Q: An arginine on a helix of the target, a DUF1508 domain-containing protein from Gammaproteobacteria, lies where two loops of a nanobody converge.

The target's sequence is MAARYVLSRSGSQFHFVLKAGNNEIILQGERYTTKQNALSGIASVRANSLYEDRYLLKNAVNGQPMFNLMAANGLVIGTSETYTSAGARENAIRSVMTNGPEAPIDDQS

The starting nanobody's sequence is QVQLQESGGGLVQAGGSLRLSCTTSGRTSDISVFSWFRQAPGEEREFVGAIFRITGRTDYADSVKGRFTISRDNAKNTFYLQMNSLKTEDTAVYYCAAGSWGSARRPELYDYWGQGTQVTVSS

Backbone model:
């Protein structure tokens, strides 16, 4: 499987995920009321995912490591799954940095 | 919580070398960037350099490129600033810092700071 953004509908809204080549979801986008805004969200992830300083490390309520991808202005543009270890979170961040800038869009909307 | 403590400051002649250490304690797995800043009297705190925990990539201020090197020893929970070819302009209090957001150059975005260690470079 190739890494790709999967754009889909969720009720009346649009959302995307970034999948790695192993088909794991490595980043979830926000929810958007229009397809154009979802496509702009993907463009923002592409533009920001290359930069190490756009990743905010945090923990979920249950204590499991996770991260956000941030735009330069501090807005959250992507949210990770939760992980069982900080090491797994690190691997996912490396995968987003590698795949986010250039991954094609799989438009399933 | 993360605590930071600098050591290794002191007096050194211009052209000399000095290595600063920053020992970290607490939960460093939530830290994305470790950095050094410095502040001379009457000046604002100035970015010196950073090391990103995940990639190991480094970033340096133009004024220190080629002379200063940041490294990290995970086993000792310590990161270092190796300062070579020191100039009198390098005289300052040096601070280590750590943050969960990877923005390296902006001091207001760092969550944790050390107490500072004085470096004095004499002519």
């Amino acid at each position: 499987m190739a890494a790709r953004y999967v754009l889909s509908r969720s009720g009346s809204q649009f959302h995307f995920v970034l999948k790695a080549g192993n088909n794991e979801i490595i980043l979830q986008g926000e929810r958007y009321t229009t397809k154009q805004n979802a496509l702009s969200g993907i463009a923002s992830v592409r533009a920001n995912s290359l930069y190490e300083d756009r990743y905010l490390l945090k923990n979920a309520v249950n204590g499991q490591p996770m991260f956000n991808l941030m735009a330069a202005n501090g807005l959250v543009i992507g949210t990770s799954e939760t992980y069982t270890s900080a090491g797994a979170r690190e691997n996912a961040i490396r995968s987003v940095m590698t795949n986010g800038p250039e991954a094609p869009i799989d438009d399933q909307s | 919580q993360v605590q930071l403590q600098e050591s290794g400051g002191g007096l050194v002649q211009a052209g000399g070398s000095l290595r600063l250490s920053c020992t970290t304690s607490g939960r460093t797995s939530d830290i994305s960037v470790f950095s050094w800043f410095r502040q001379a009297p009457g000046e604002e705190r100035e970015f010196v350099g950073a090391i990103f925990r995940i990639t190991g990539r480094t970033d340096y201020a133009d004024s220190v490129k080629g002379r200063f090197t940041i490294s990290r020893d995970n086993a000792k929970n310590t990161f270092y600033l190796q300062m070579n070819s020191l100039k009198t302009e390098d005289t300052a209090v040096y601070y280590c810092a750590a943050g969960s957001w990877g923005s390296a150059r902006r001091p207001e975005l760092y969550d944790y700071w050390g107490q500072g260690t004085q470096v004095t470079v004499s002519s």

With each chain numbered sequentially, rather than by an antibody scheme, how do the two meet?

A: Every structure here is modelled, and every verdict on binding is a prediction drawn from those models, not a measurement. That arginine is the target's Arg89. In the binder's CDR1, Asp30 forms a salt bridge with it, while Ser32 rests against target Leu57. In CDR2, binder Arg53 pairs with target Glu90, and binder Ile54 lies against target Leu57, Glu90, Ile93 and Arg94. The binder's Phe52, Thr55 and Arg57 gather around target Glu52. In CDR3, binder Ser100 bonds backbone to backbone with target Leu57, and binder Trp101 reaches target Asp53, Met70 and Gly74.

Q: What happens with tyrosine in place of the binder's Arg105?

A: The swap is predicted to be neutral, so the start remains the running best. Neither side chain keeps a lasting contact with the target from this CDR3 position, which may explain the indifference, although some contacts appear elsewhere.

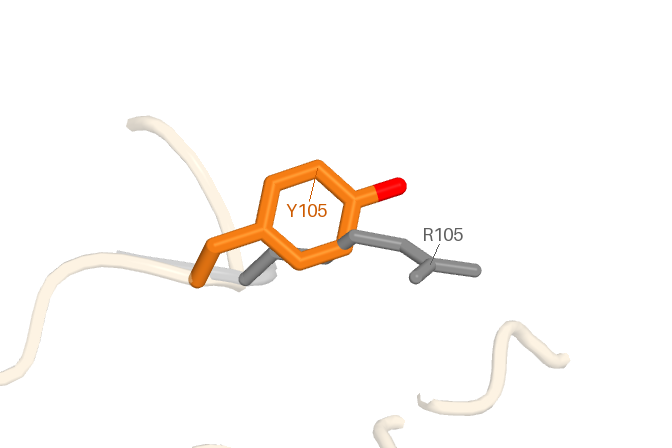
Tyrosine (orange) in place of binder Arg105 (gray), with no target residue, blue in these close-ups, near enough to draw. These views use one predicted model apiece and draw its polar contacts as dashes; some don't hold up in repeat predictions, and the text doesn't count them.

Q: And tyrosine in place of Trp101, also in CDR3?

A: This design is predicted to bind better and becomes the running best. Tryptophan hydrogen-bonds to the backbone of target Asp53 and leans on Met70 and Gly74. Tyrosine gives up that bond and settles against target Arg54, Leu56 and Met70, while CDR2 gains contacts with target Glu52. The smaller ring may fit this surface more easily.

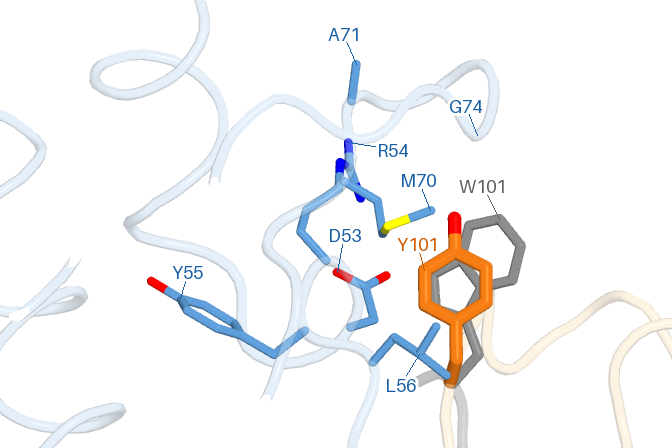
Tyrosine in place of binder Trp101, near target Asp53, Arg54, Leu56 and Met70.

Q: What about arginine in place of Ser103, further along that loop?

A: The modelled interaction gets stronger, and the swap is carried forward. Serine only grazes target Asp53, whereas arginine hydrogen-bonds to the backbone of Ala72 in a target loop. Its length probably brings a donor within reach of that loop. Binder Tyr101 meanwhile loses touch with target Arg54.

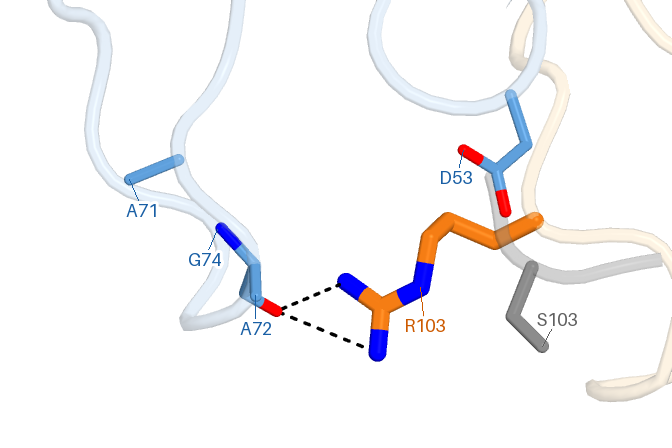
Arginine in place of binder Ser103, near target Asp53, Ala72 and Gly74.

Q: How does glycine in place of the binder's Ser100 fare?

A: It scores below the running best, so serine stays. The backbone bond to target Leu57 survives, but the packing that serine now makes against that leucine disappears. Glycine may also leave CDR3 more flexible and costlier to hold in position.

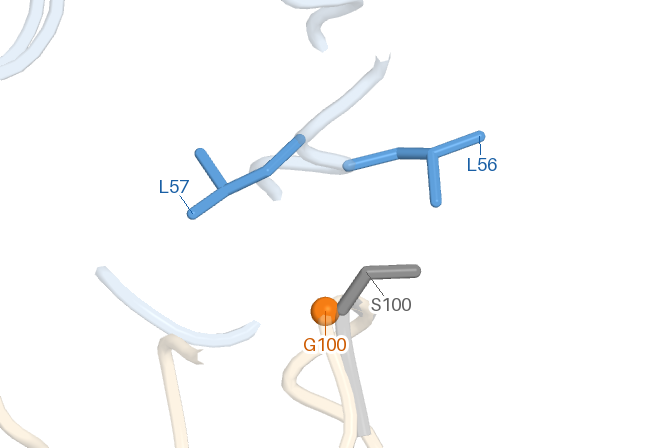
Glycine in place of binder Ser100, beside target Leu56 and Leu57.

Q: In CDR1, what comes of alanine in place of Ser32?

A: It is predicted to be beneficial and joins the running best. Both residues sit against target Leu57, and a methyl group plausibly suits that greasy neighbour better than a hydroxyl does. Other contacts shift too: binder Arg57 gains a salt bridge with target Glu52, while binder Ile54 and Thr55 lose backbone bonds to it. The gain may therefore not be purely local.

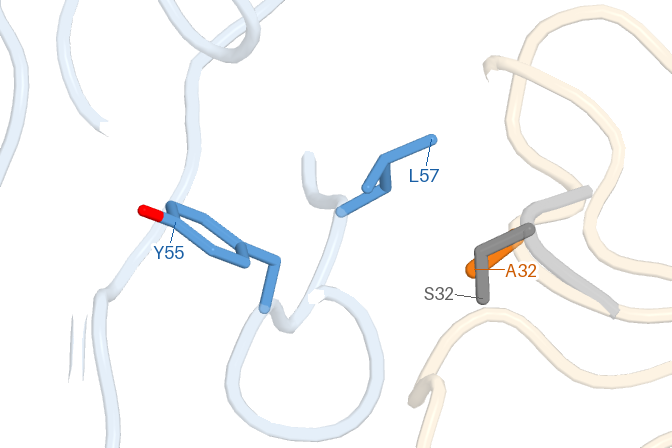
Alanine in place of binder Ser32, beside target Tyr55 and Leu57.

Q: And serine in place of Asp30, in the same loop?

A: The design is predicted to bind worse and is set aside. Aspartate hydrogen-bonds to target Asn59 and forms the salt bridge with Arg89. Serine manages a hydrogen bond to that arginine but loses the asparagine. A short, neutral side chain seems an incomplete substitute for the carboxylate.

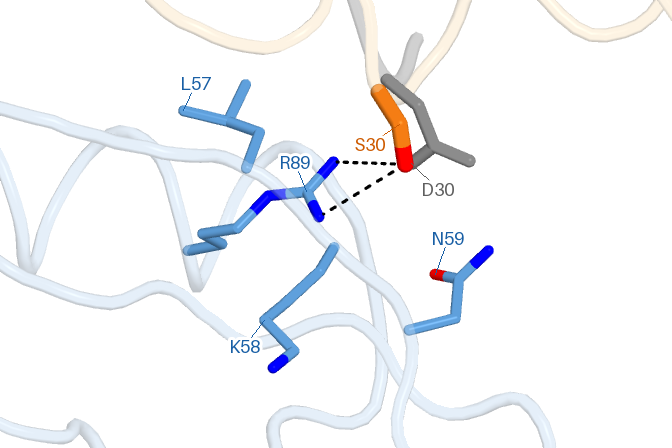
Serine in place of binder Asp30, near target Asn59 and Arg89.

Q: What does tryptophan in place of Tyr101 do in the present binder?

A: The modelled interaction gets weaker, so tyrosine stays. Tryptophan regains its bond to the backbone of target Asp53 and its contact with Gly74, but binder Arg103 loses a backbone bond it now makes to that same aspartate. The bulkier ring may unsettle the loop, even while touching more of the target.

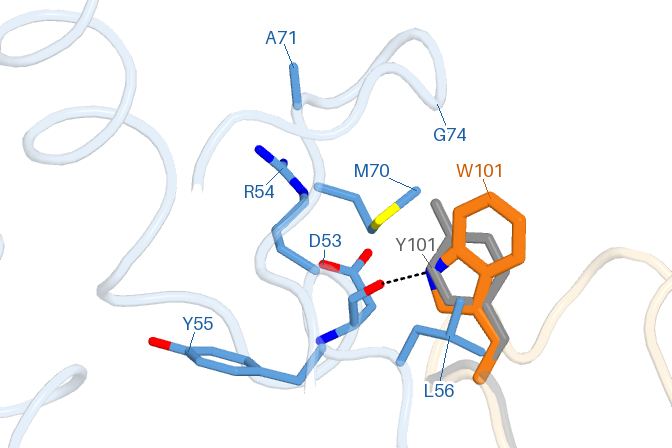
Tryptophan in place of binder Tyr101, near target Asp53, Leu56, Met70 and Gly74.

Q: What about leucine in place of the binder's Arg103?

A: That swap is predicted to be deleterious and is dropped. Leucine preserves the backbone bond with target Asp53, but its side chain cannot donate a hydrogen bond to target Ala72. This supports the idea that a long side chain with a polar tip suits the position.

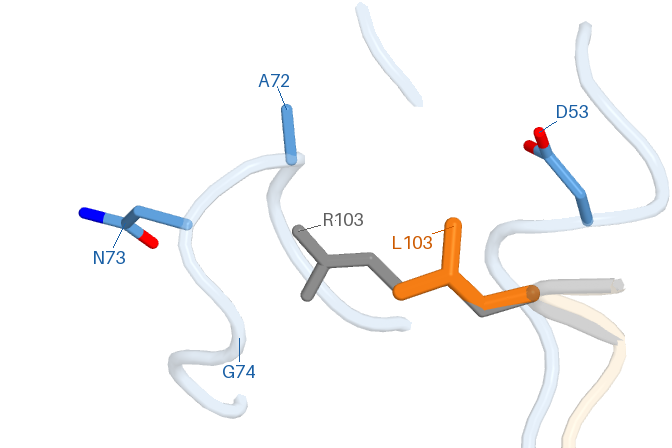
Leucine in place of binder Arg103, near target Asp53, Ala72 and Asn73.

Q: Suppose the binder has asparagine in place of Thr55 together with isoleucine in place of Tyr101?

A: That design scores far below the running best, and neither swap is kept. Threonine hydrogen-bonds to target Glu52 and touches Met97, while tyrosine covers target Leu56 and Met70. The variant cannot be placed reliably on the target, so its contacts are unknown, and neither swap can be blamed alone.

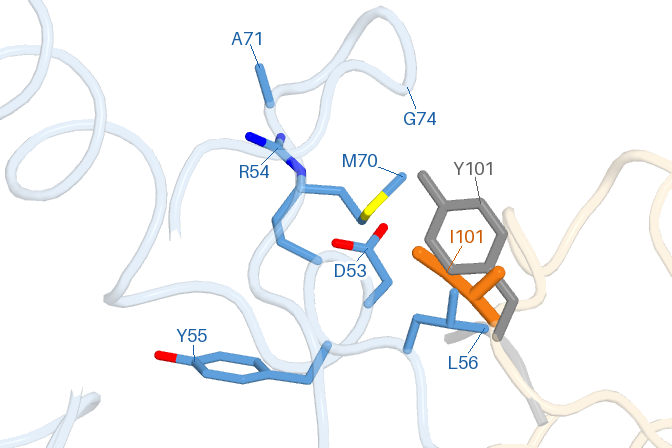
Isoleucine in place of binder Tyr101, with target Leu56, Met70 and their neighbours.

Q: How about lysine in place of the binder's Asp30?

A: It is predicted to bind far worse, and aspartate stays. Lysine lies against target Leu57 and Lys58, with the links to Asn59 and Arg89 gone. Serine merely removes the negative charge, whereas lysine reverses it near a target arginine, which likely explains the larger penalty.

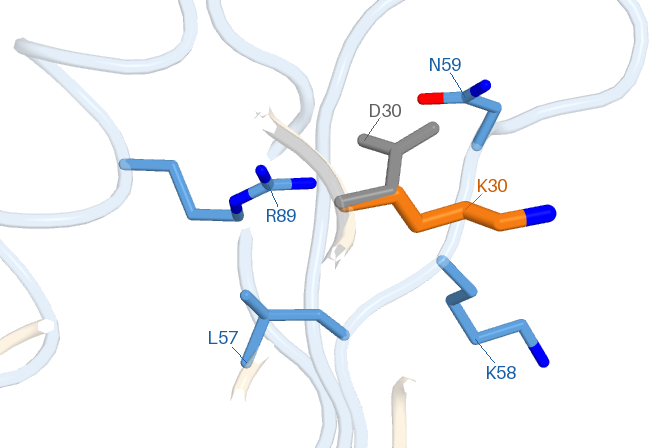
Lysine in place of binder Asp30, near target Leu57, Lys58, Asn59 and Arg89.

Q: And tyrosine in place of Leu109, in CDR3?

A: This design scores below the running best and is not kept. Neither residue has a steady hold on the target, and the only change is added packing of binder Ser100 against target Leu57. The contacts do not explain the result.

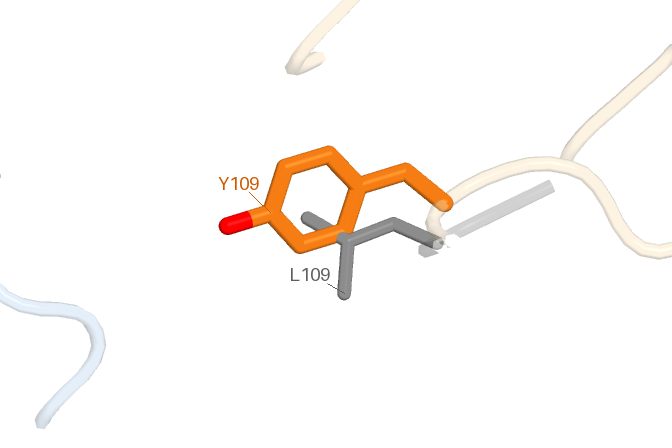
Tyrosine in place of binder Leu109, with no target residue close enough to draw.

Q: In CDR2, what follows from arginine in place of Phe52?

A: The modelled interaction weakens, so phenylalanine remains. Its ring lies across target Glu52 and Asp53, whereas arginine touches only the glutamate and forms no salt bridge. Binder Arg57 also loses its own bridge to that glutamate. An added positive charge looks attractive beside acidic residues, but here it may disturb an existing pair.

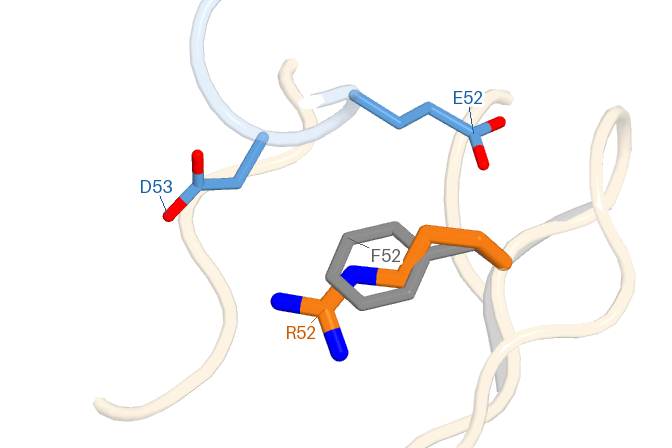
Arginine in place of binder Phe52, beside target Glu52 and Asp53.

Q: What of a binder with valine in place of Ile31 and aspartate in place of Tyr101?

A: The pair is predicted to be beneficial, and both enter the running best. Valine, like isoleucine, only brushes target Leu57. Aspartate keeps the contact with target Leu56 but leaves Met70. Elsewhere, binder Ser100 packs against target Leu57 again, binder Arg53 is no longer close to the like charge of target Arg89, and binder Arg103 loses its backbone bond to target Asp53. Reduced repulsion may help, but the credit cannot be assigned to either swap.

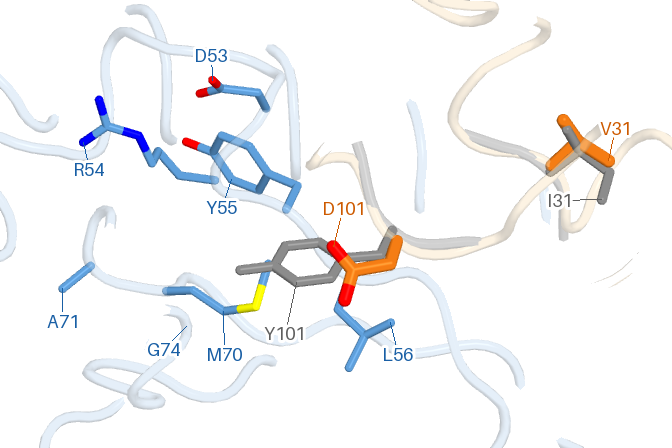
Aspartate in place of binder Tyr101 and valine in place of Ile31, with target Arg54, Leu56 and Met70.

Q: What happens with serine in place of the binder's Gly102?

A: The design is predicted to bind worse, so glycine stays. Both make a backbone bond with target Tyr55, and serine adds hydrogen bonds to the target backbone from Glu52 through Tyr55. However, binder Thr55 loses its hydrogen bond to target Glu52. Perhaps fitting a side chain into this close approach costs more than the new bonds return.

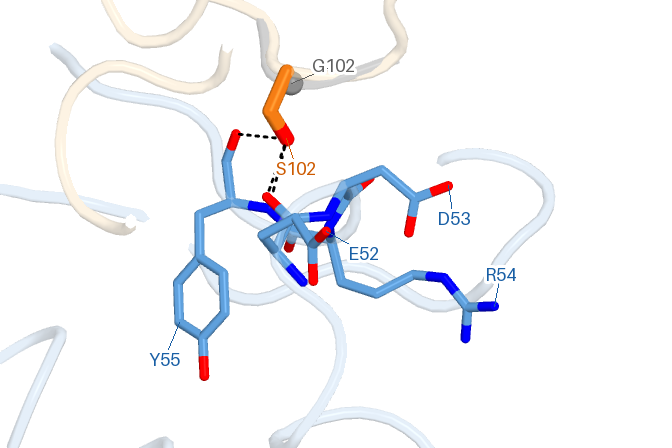
Serine in place of binder Gly102, beside target Glu52, Asp53, Arg54 and Tyr55.

Q: And leucine in place of Arg27, in CDR1?

A: It is predicted to be deleterious and is left behind. Arginine only skims target Asn59, and leucine has no lasting contact. Yet binder Asp30 loses its links to target Asn59 and Arg89, suggesting that binder Arg27 helps position the loop for those interactions.

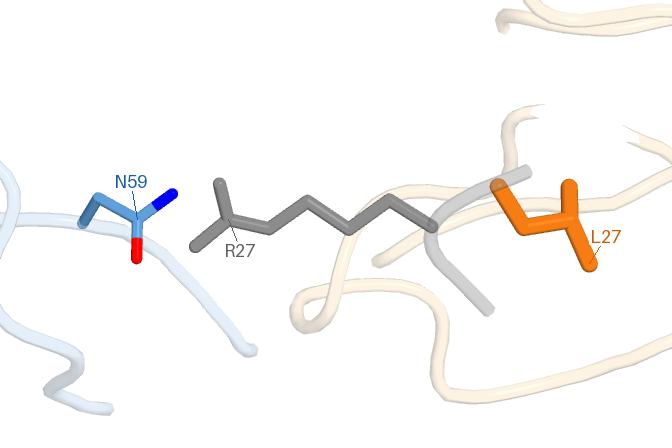
Leucine in place of binder Arg27, with target Asn59.

Q: How does phenylalanine in place of the binder's Arg103 do?

A: The modelled interaction gets much weaker, and arginine is retained. In the running best, it rests against target Gly74. The ring instead meets target Arg54, Met70 and Ala72. That broader packing apparently cannot replace a flexible, charged side chain, though the contacts alone do not account for so large a drop.

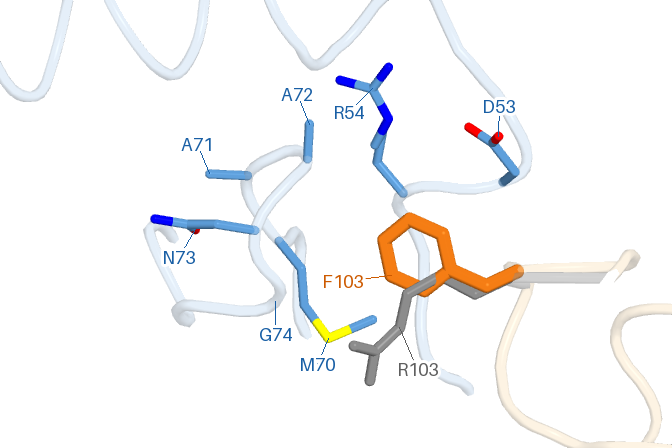
Phenylalanine in place of binder Arg103, near target Arg54, Met70, Ala72 and Gly74.

Q: What if CDR3 carries tryptophan in place of Asp101 along with phenylalanine in place of Arg103?

A: This design scores far below the running best, which stands. Tryptophan adds target Met70, Gly74 and the Asp53 backbone to the existing Leu56 contact. Phenylalanine trades target Gly74 for Ala72 and a backbone bond to Asp53, and binder Ser100 loses its packing on target Leu57. Phenylalanine alone already carries a large predicted penalty, so tryptophan's share is unclear.

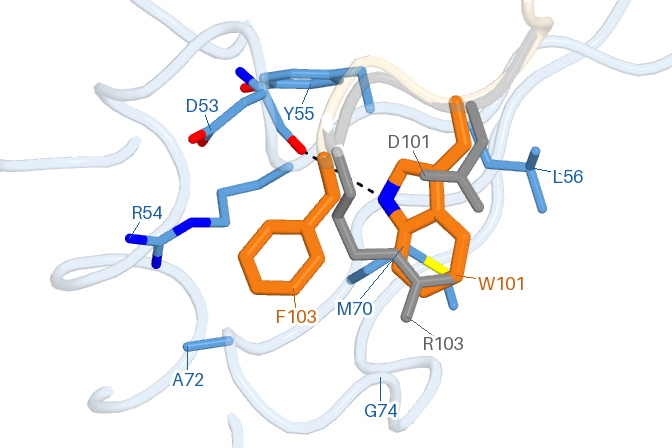
Tryptophan in place of binder Asp101 and phenylalanine in place of Arg103, near target Asp53, Leu56, Met70 and Ala72.

Q: And a binder with asparagine in place of Ile54 and histidine in place of Asp101?

A: It is predicted to bind far worse, and both swaps are dropped. Isoleucine nestles against Glu90, Ile93 and Arg94 on the target helix, while aspartate touches target Leu56. No dependable arrangement emerges for the variant. Losing a hydrophobic side chain against the helix is a plausible cause, but histidine's effect cannot be separated from it.

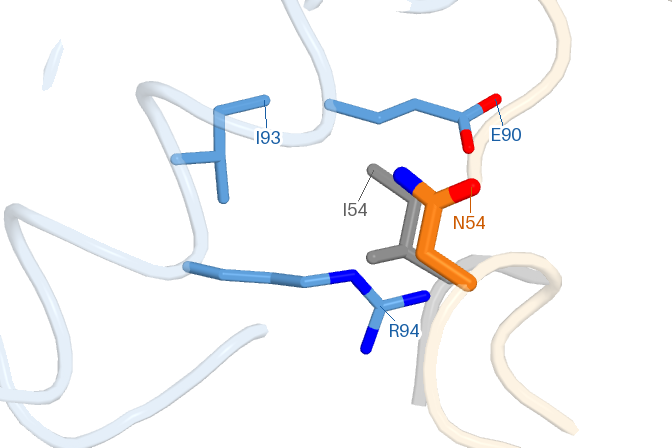
Asparagine in place of binder Ile54, laid onto the earlier design's pose, with target Glu90, Ile93 and Arg94.

Q: What about serine in place of Gly99 with leucine in place of Arg103, both in CDR3?

A: The modelled interaction gets weaker, and the running best is unchanged. Neither glycine nor serine holds a steady contact. Leucine loses arginine's contact with target Gly74 and only grazes Asp53, while binder Thr55 lets go of target Glu52. This agrees with leucine's earlier result, although serine may contribute.

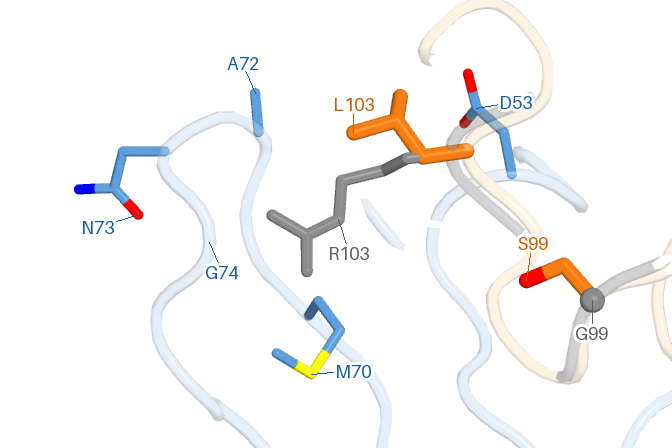
Leucine in place of binder Arg103 and serine in place of Gly99, with target Asp53, Ala72 and Gly74.

Q: Which design comes out best overall?

A: It is the binder with valine in place of Ile31, alanine in place of Ser32, aspartate in place of Trp101 and arginine in place of Ser103. It is predicted to bind far better than the start, and its interface is modelled with confidence.

Its sequence is QVQLQESGGGLVQAGGSLRLSCTTSGRTSDVAVFSWFRQAPGEEREFVGAIFRITGRTDYADSVKGRFTISRDNAKNTFYLQMNSLKTEDTAVYYCAAGSDGRARRPELYDYWGQGTQVTVSS

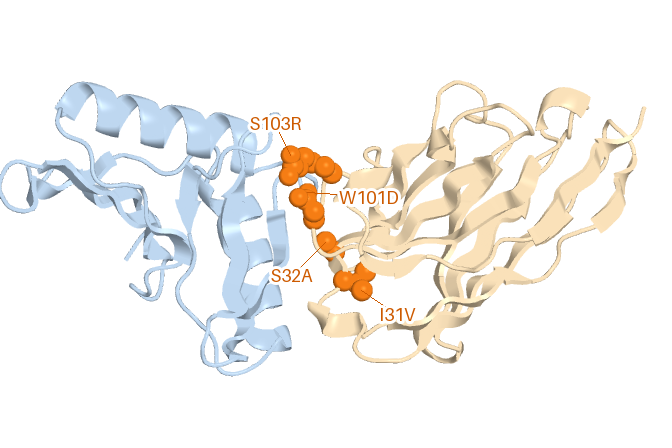
The whole final complex, with the target pale blue, the binder pale orange and the side chains that differ from the start as orange spheres.

Q: So what does this target want from a binder?

A: In CDR1, the predictions favor aspartate at position 30, facing target Arg89 and Asn59, with binder Arg27 as a likely support. They also favor a small, nonpolar alanine at 32 against target Leu57.

In CDR2, they favor phenylalanine over arginine at 52. The best model also has hydrophobic binder Ile54 on the target helix, binder Arg53 paired with target Glu90, and binder Thr55 and Arg57 holding target Glu52, though no single swap isolates those roles.

In CDR3, they favor serine at 100 and glycine at 102, whose backbones bond to the target strand at Leu57 and Tyr55, and arginine at 103, beside the target loop from Ala72 to Gly74. At 101, tyrosine scores above tryptophan, and aspartate scores higher still when paired with valine at 31.

The predictions argue against removing or reversing the charge at binder position 30, tryptophan at 101, serine at 102 and hydrophobic side chains at 103. Several of those swaps add contacts yet weaken the modelled interaction, so touching more of this target is not enough.